# Side-chain requirements of a nanobody against a 2Fe-2S ferredoxin-type protein

A tryptophan, set in a strand, was the only aromatic residue at the site studied here. The site lay across strands and loops of the target, a 2Fe-2S ferredoxin-type domain-containing protein from Acidobacteriota. All structures were computed, so every effect on binding is a prediction, not a measurement.

Target sequence: MIEIEICGETHQVPENNELLRCFQFLSMENISLGDFCWNGDCANCQVWLETENSEKPALSCRTKVAEKMKIVRMAEEIRI

Starting nanobody (VHH) sequence: EVQLVESGGGLVQAGGSLRLSCVASGITISRRLIAWYRQPPGNERDWVATIDNKGPEYADSVKGRFTVSRDNAKNTLYLQMNSLEPEDTATYYCWDAAYDIWGQGTLVTVSS

A model of the two together, with the target as the first chain:
Amino acid sequence: MIEIEICGETHQVPENNELLRCFQFLSMENISLGDFCWNGDCANCQVWLETENSEKPALSCRTKVAEKMKIVRMAEEIRI
Amino acid sequence: EVQLVESGGGLVQAGGSLRLSCVASGITISRRLIAWYRQPPGNERDWVATIDNKGPEYADSVKGRFTVSRDNAKNTLYLQMNSLEPEDTATYYCWDAAYDIWGQGTLVTVSS
Repeated sequence: MIEIEICGETHQVPENNELLRCFQFLSMENISLGDFCWNGDCANCQVWLETENSEKPALSCRTKVAEKMKIVRMAEEIRI
Repeated sequence: EVQLVESGGGLVQAGGSLRLSCVASGITISRRLIAWYRQPPGNERDWVATIDNKGPEYADSVKGRFTVSRDNAKNTLYLQMNSLEPEDTATYYCWDAAYDIWGQGTLVTVSS
């Protein structure tokens, strides 16, 4: 288990997973039934990650979770 | 084979305008998260603008000056850059989030 911050709130999630899988761990029904492609062909799993100087877009279905990762904004489709 | 090819870079005076193109092959750019980044000389790549099925987003440093758009028929992403400043000097890259693939870049030089 590792710690990440999602929109200002701290969560413990399984390590060695894509971020969308970690969202699924946090909210199984909403993520499993959500309108996600899980392969990057759409942007419904888009998040915004905090960097040193800014924020950057990422696809949570294609992004490996990291310790102390900060998600500052998420697509509406991601309901946790 | 997935490929992104940027073009349209060049030398331009401050206050000028330039339009960059990113032509994609091996993927269809509609609905995907595709972005523009730039790398100023001697610095890291910085996010500039992105577009997806919900519309465009911009870094604060370029809001109001740059416009990202796409032409799905040509499988091409555009970056319209207006009111250019010397600090906009960089190599501009197109990036596909799903495959983590970059183009080779196109150099933009803005002179004072």

Residues are numbered sequentially along each chain, without an antibody scheme. In the starting model, the target's tryptophan, Trp48, lay against the binder's framework Trp47 and CDR2 Glu57. The binder's Arg32, Lys54 and Glu57 formed salt bridges with the target's Asp41, Glu77 and Arg73, respectively. Each mutant carried one swap in the binder and was compared with the current lead, the best design up to that point.

## 1. Leu33Phe

The first swap, Leu33Phe, replaced a CDR1 leucine that rested against the target's Gln46, Pro57, Ala58 and Leu59. The result was a large predicted loss, and the starting design was retained. The mutant could not be placed reliably on the target, perhaps because the ring was too bulky for the space leucine occupied.

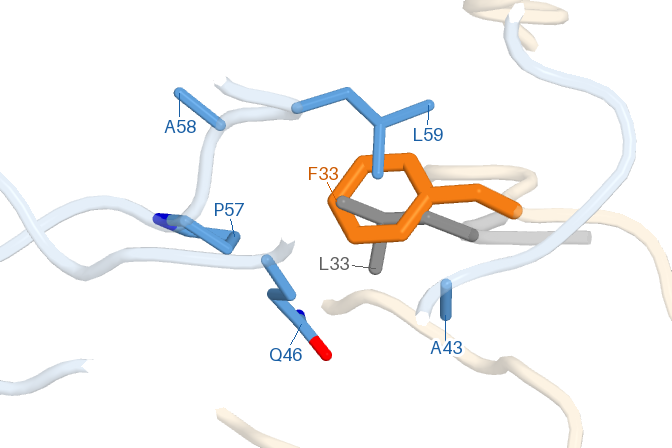
Leu33Phe near Ala43, Gln46, Pro57, Ala58 and Leu59, with the old side chain gray, the new one orange and these target residues blue. Dashes in these pictures mark polar contacts in a single prediction; some don't hold up in repeat predictions, and the text doesn't count them.

## 2. Thr50Val

Thr50Val altered a CDR2 threonine that only grazed the target's Gln46, Trp48 and Pro57. The modelled interface improved, and this mutant became the current lead. Val50 packed against the target's Trp48 and Pro57, although binder Asp52 lost contact with target Ala43. Valine has a methyl where threonine has a hydroxyl, which probably suited the two rings better without adding much bulk.

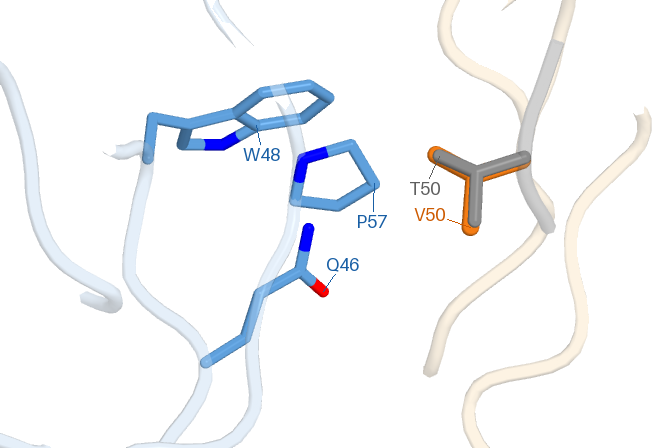
Thr50Val beside the target's Gln46, Trp48 and Pro57.

## 3. Arg31Leu

In CDR1, Arg31Leu changed a residue whose backbone was hydrogen-bonded to that of the target's Ala43. Predicted affinity was essentially unchanged, and the swap was not kept. Leu31 made the same bond, suggesting that the main chain mattered more here than the side chain.

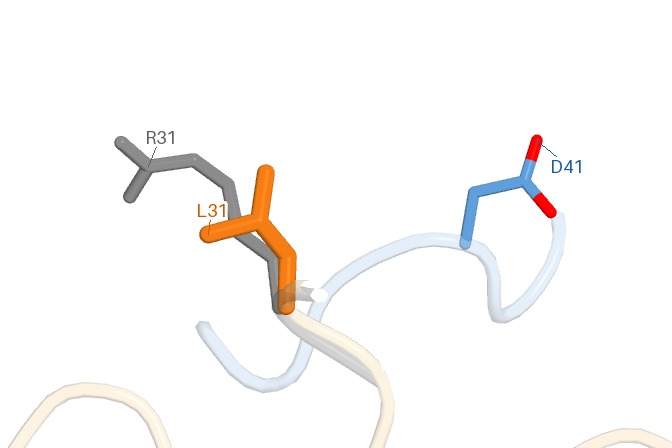
Arg31Leu shown with the target's Asp41.

## 4. Leu33Ile

Leu33Ile put an isomer in place of the leucine touching the target's Gln46, Pro57, Ala58 and Leu59. This mutant came out far behind in the prediction and yielded no dependable binding arrangement. Isoleucine matches leucine in size but branches closer to the backbone, so the position appeared sensitive to shape as well as volume.

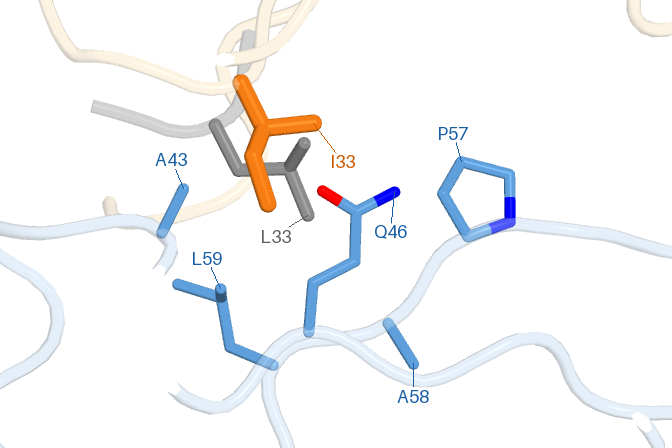
Leu33Ile among the target's Ala43, Gln46, Pro57, Ala58 and Leu59.

## 5. Trp95Met

Trp95Met removed a CDR3 tryptophan that made only marginal contact with the target's Pro57. The swap was expected to reduce affinity sharply, and the geometry of the complex became uncertain. So slight a contact did not explain the loss; the indole may instead have supported the binder's own loops.

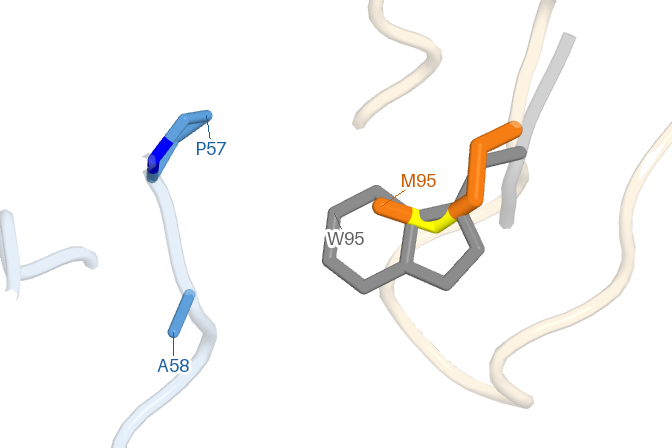
Trp95Met near the target's Pro57 and Ala58.

## 6. Val50Phe

Val50Phe enlarged the CDR2 side chain lying against the target's Trp48 and Pro57. A large predicted loss followed, and valine stayed. No trustworthy model of the complex emerged, but a phenyl ring plausibly needed more room than these target residues allowed.

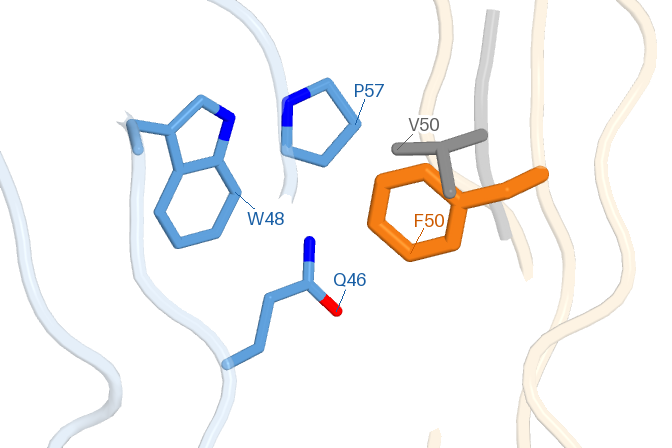
Val50Phe with the target's Gln46, Trp48 and Pro57.

## 7. Ala98Trp

Ala98Trp replaced a CDR3 alanine that touched the target's Gly40 and hydrogen-bonded through its backbone to the target's Arg62. The mutant came out about level in the prediction and was not carried forward. Trp98 kept the bond and spread over the target's Asn39, Gly40, Leu59, Cys61 and Arg62, while binder Arg32 gained a hydrogen bond to the Gly40 backbone. The cost of accommodating the indole may have offset its wider contact.

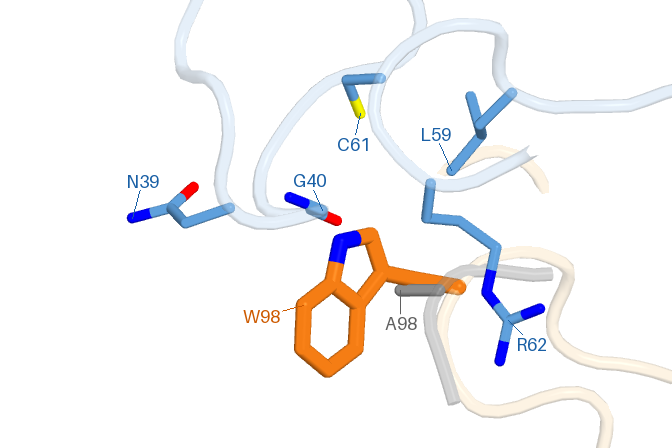
Ala98Trp beside the target's Asn39, Gly40, Leu59, Cys61 and Arg62.

## 8. Ala98Gly

Ala98Gly removed the methyl from the same alanine, which lay against the target's Gly40 and bonded to its Arg62. The swap was expected to enhance affinity greatly, and it joined Val50 in the current lead. Gly98 gave up the Gly40 contact but kept the backbone bond, and binder Leu33 exchanged target Pro57 for target Ala43 as a packing partner. Glycine can adopt backbone angles unfavorable to other residues, which may have let the loop settle better. Size alone was a poorer explanation, since tryptophan had matched alanine.

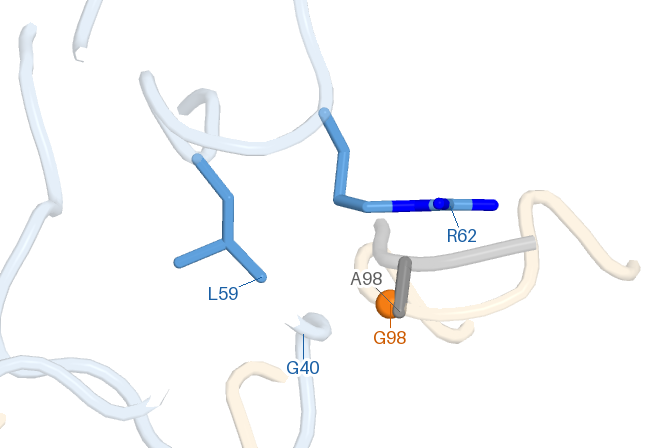
Ala98Gly near the target's Gly40, Leu59 and Arg62.

## 9. Val50Tyr

Val50Tyr replaced the CDR2 valine, which now packed only against the target's Trp48. The modelled interface deteriorated severely. Tyr50 hydrogen-bonded to Trp48 and lay against both it and target Pro57, but binder Trp47 lost its contacts with that pair. New hydrogen bonds from the binder's Arg32 and Asp52 did not compensate. Like phenylalanine, tyrosine was probably too large, and here it seemed to displace a useful framework contact.

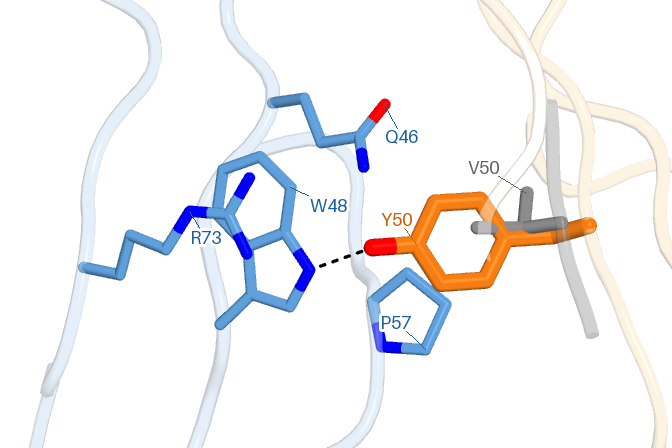
Val50Tyr among the target's Gln46, Trp48, Pro57 and Arg73.

## 10. Leu33Tyr

Leu33Tyr introduced a phenol where leucine met the target's Ala43, Gln46, Ala58 and Leu59. The mutant fell far behind in the prediction, with no reliable placement on the target. A rigid ring tipped with a hydroxyl was presumably ill suited to this compact, largely nonpolar patch.

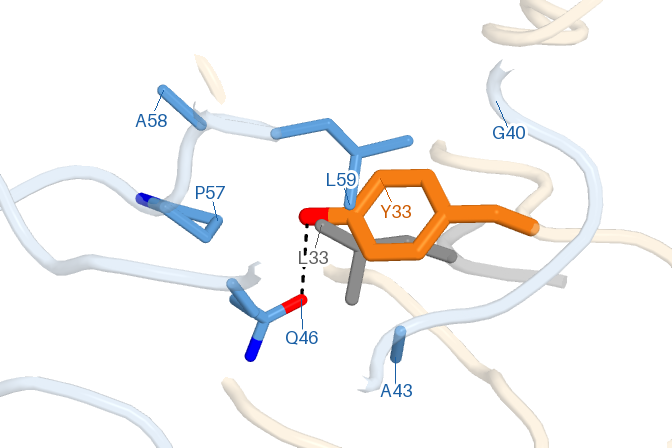
Leu33Tyr with the target's Gly40, Ala43, Gln46, Pro57, Ala58 and Leu59.

## 11. Leu33Phe

Leu33Phe recurred, now alongside Val50 and Gly98, with the leucine contacting the target's Ala43, Gln46, Ala58 and Leu59. The predicted loss was again large. Phe33 kept those partners and added target Pro57, and CDR2 gained some contacts. However, hydrogen bonds from the binder's Arg31 and Asn53 to the target's Ala43 and Asn44 disappeared, as did the packing of binder Arg32 against target Asp41. The ring seemed to fit only at its neighbors' expense.

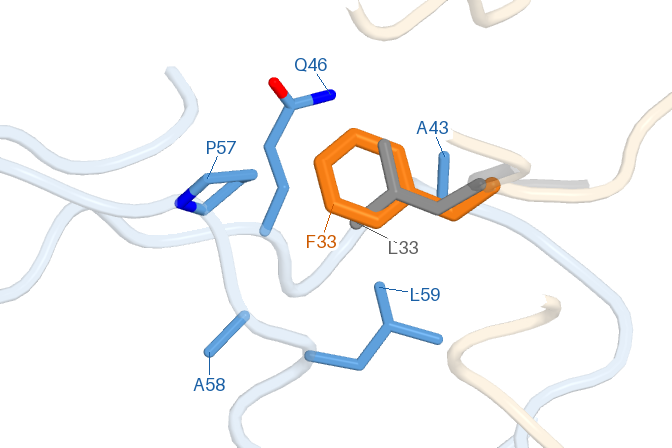
Leu33Phe beside the target's Ala43, Gln46, Pro57, Ala58 and Leu59.

## 12. Asp52Ser

Asp52Ser shortened and neutralized a CDR2 residue resting on the target's Gln46. The prediction scarcely moved, and aspartate was retained. Ser52 only brushed the target's Ala43 and Gln46. Binder Lys54 switched its salt bridge from target Glu76 to Glu77, and binder Asn53 lost its hydrogen bond to the latter. Aspartate's charge and packing apparently offered little net benefit.

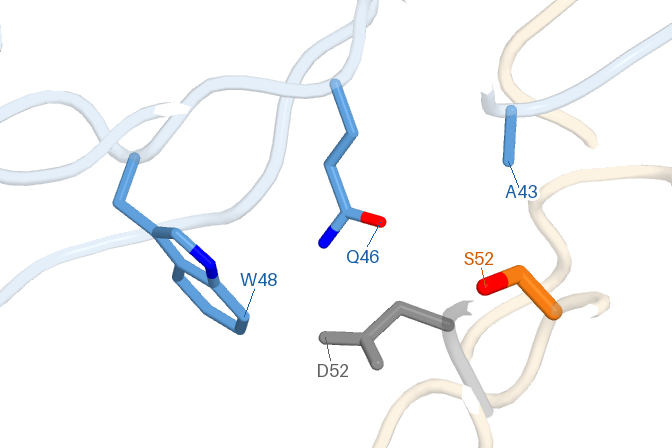
Asp52Ser near the target's Ala43, Gln46 and Trp48.

## 13. Gly98Ser

Gly98Ser restored a side chain to the CDR3 position whose sole contact was a backbone hydrogen bond to the target's Arg62. This swap was expected to reduce affinity greatly. Ser98 kept the bond and touched target Gly40, while binder Leu33 lost target Ala43. The pattern resembled that with alanine, supporting the inference that glycine allowed a better seating of the binder.

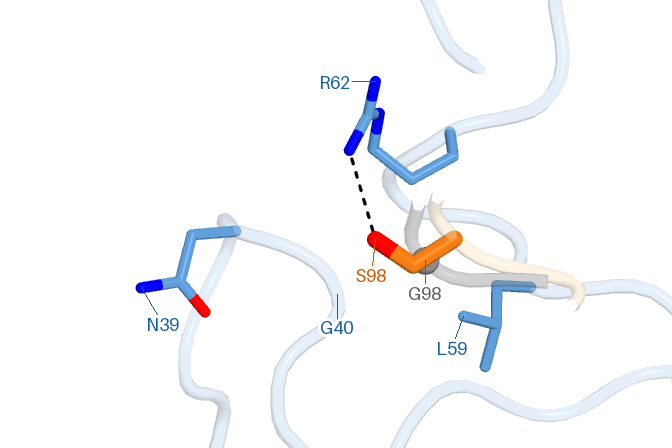
Gly98Ser with the target's Asn39, Gly40, Leu59 and Arg62.

## 14. Arg32Ser

Arg32Ser removed the CDR1 arginine that lay along the target's Asp41 and formed a salt bridge with it. The modelled interface deteriorated markedly. Ser32 hardly reached Asp41, binder Leu33 lost target Ala43, and binder Asn53 lost its bonds to the target's Asn44 and Glu77. A new hydrogen bond from binder Tyr99 to Asp41 was apparently no substitute for a long, positively charged partner.

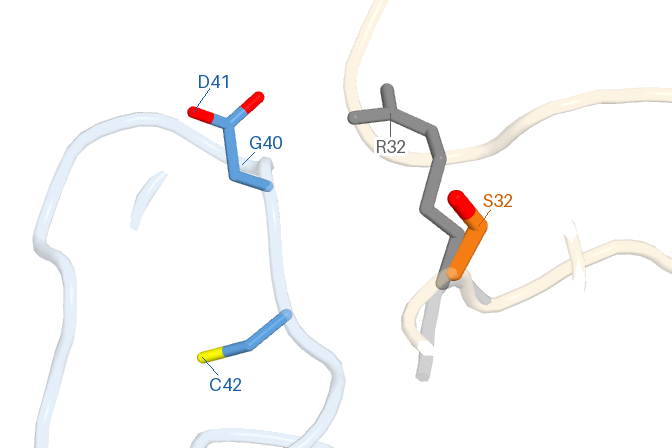
Arg32Ser beside the target's Gly40, Asp41 and Cys42.

## 15. Asp52Asn

Asp52Asn turned the CDR2 carboxylate lying against the target's Gln46 into an amide. There was a predicted gain, and this mutant became the current lead. Asn52 hydrogen-bonded to Gln46, and binder Arg32 gained a bond to the backbone of target Gly40. Because serine had removed the charge without benefit, the advantage probably came from an amide that kept aspartate's reach and could also donate a hydrogen bond.

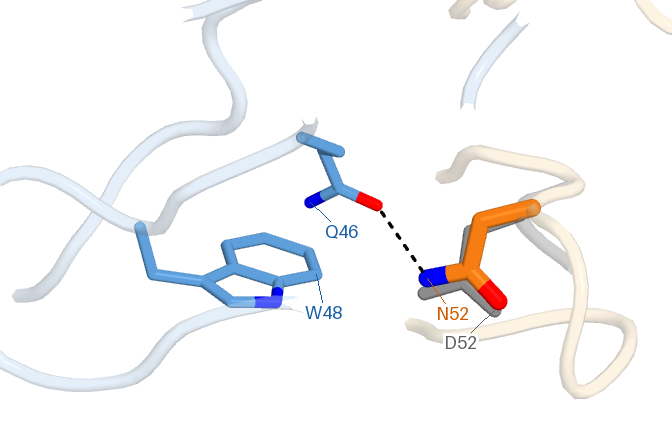
Asp52Asn near the target's Gln46 and Trp48.

## 16. Leu33Met

Leu33Met placed a flexible, unbranched chain where leucine touched the target's Ala43, Gln46 and Leu59. The mutant came out far behind in the prediction. Met33 reached the target's Pro57 and Ala58 but left Ala43, and CDR2 contacts were reshuffled, with binder Asn53 losing the target's Ala43 and Glu77. Hydrophobicity without leucine's shape again seemed insufficient.

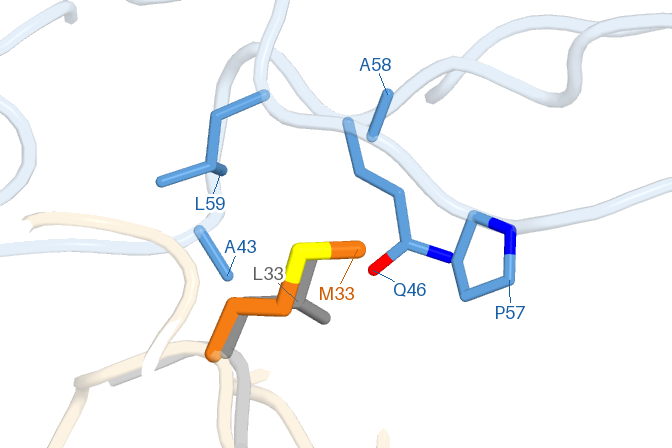
Leu33Met among the target's Ala43, Gln46, Pro57, Ala58 and Leu59.

## 17. Ala97Gln

Ala97Gln lengthened a CDR3 residue that sat against the target's Leu59. The outcome was a predicted loss, and alanine stayed. Gln97 packed against the target's Ala58, Leu59 and Arg62, and hydrogen-bonded to its Thr63 and the backbones of Leu59 and Arg62. Meanwhile, the binder's Leu33 and Asn53 both lost target Ala43, and Asn53 lost its bond to target Asn44. The longer side chain may have shifted the binder away from that loop.

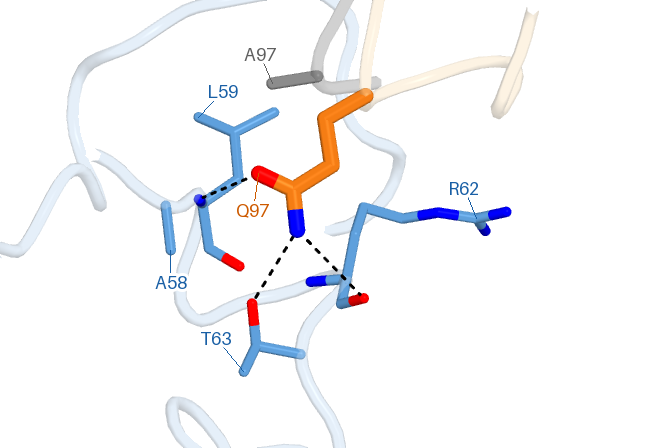
Ala97Gln with the target's Ala58, Leu59, Arg62 and Thr63.

## The resulting design

The best design was mutant 15, which combined Thr50Val, Asp52Asn and Ala98Gly. It came out far ahead of the starting nanobody in the prediction, and its interface was modelled with confidence.

Final sequence: EVQLVESGGGLVQAGGSLRLSCVASGITISRRLIAWYRQPPGNERDWVAVINNKGPEYADSVKGRFTVSRDNAKNTLYLQMNSLEPEDTATYYCWDAGYDIWGQGTLVTVSS

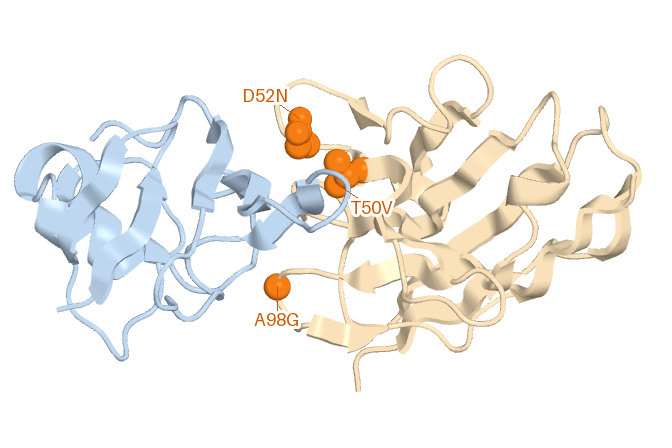
The whole final complex, with the target pale blue, the binder pale orange and the side chains that differ from the start as orange spheres.

## What the predictions favor

In CDR1, the predictions favored leucine at position 33, against the target's Ala43, Gln46 and Leu59, and arginine at 32, paired with the target's Asp41. Position 31 bonded through its backbone and tolerated leucine. In CDR2, they favored a small nonpolar valine at 50 beside the target's Trp48, and an amide at 52 to bond with the target's Gln46. In CDR3, they favored tryptophan at 95, alanine at 97 and glycine at 98, facing the target's Pro57, Leu59 and Arg62, respectively.

The binder's Trp47, Asn53, Lys54 and Glu57 completed the modelled interface, the last two through salt bridges with the target's Glu76 and Arg73, but none was varied.

The models argued against aromatic or differently branched residues at binder position 33, aromatic rings at 50, serine at 32 or 98, methionine at 95 and glutamine at 97. Larger side chains often added local contacts while disturbing others. The predictions instead favored compact residues that preserved the binder's hold on the target's Trp48 and on its loop from Gly40 to Asn44.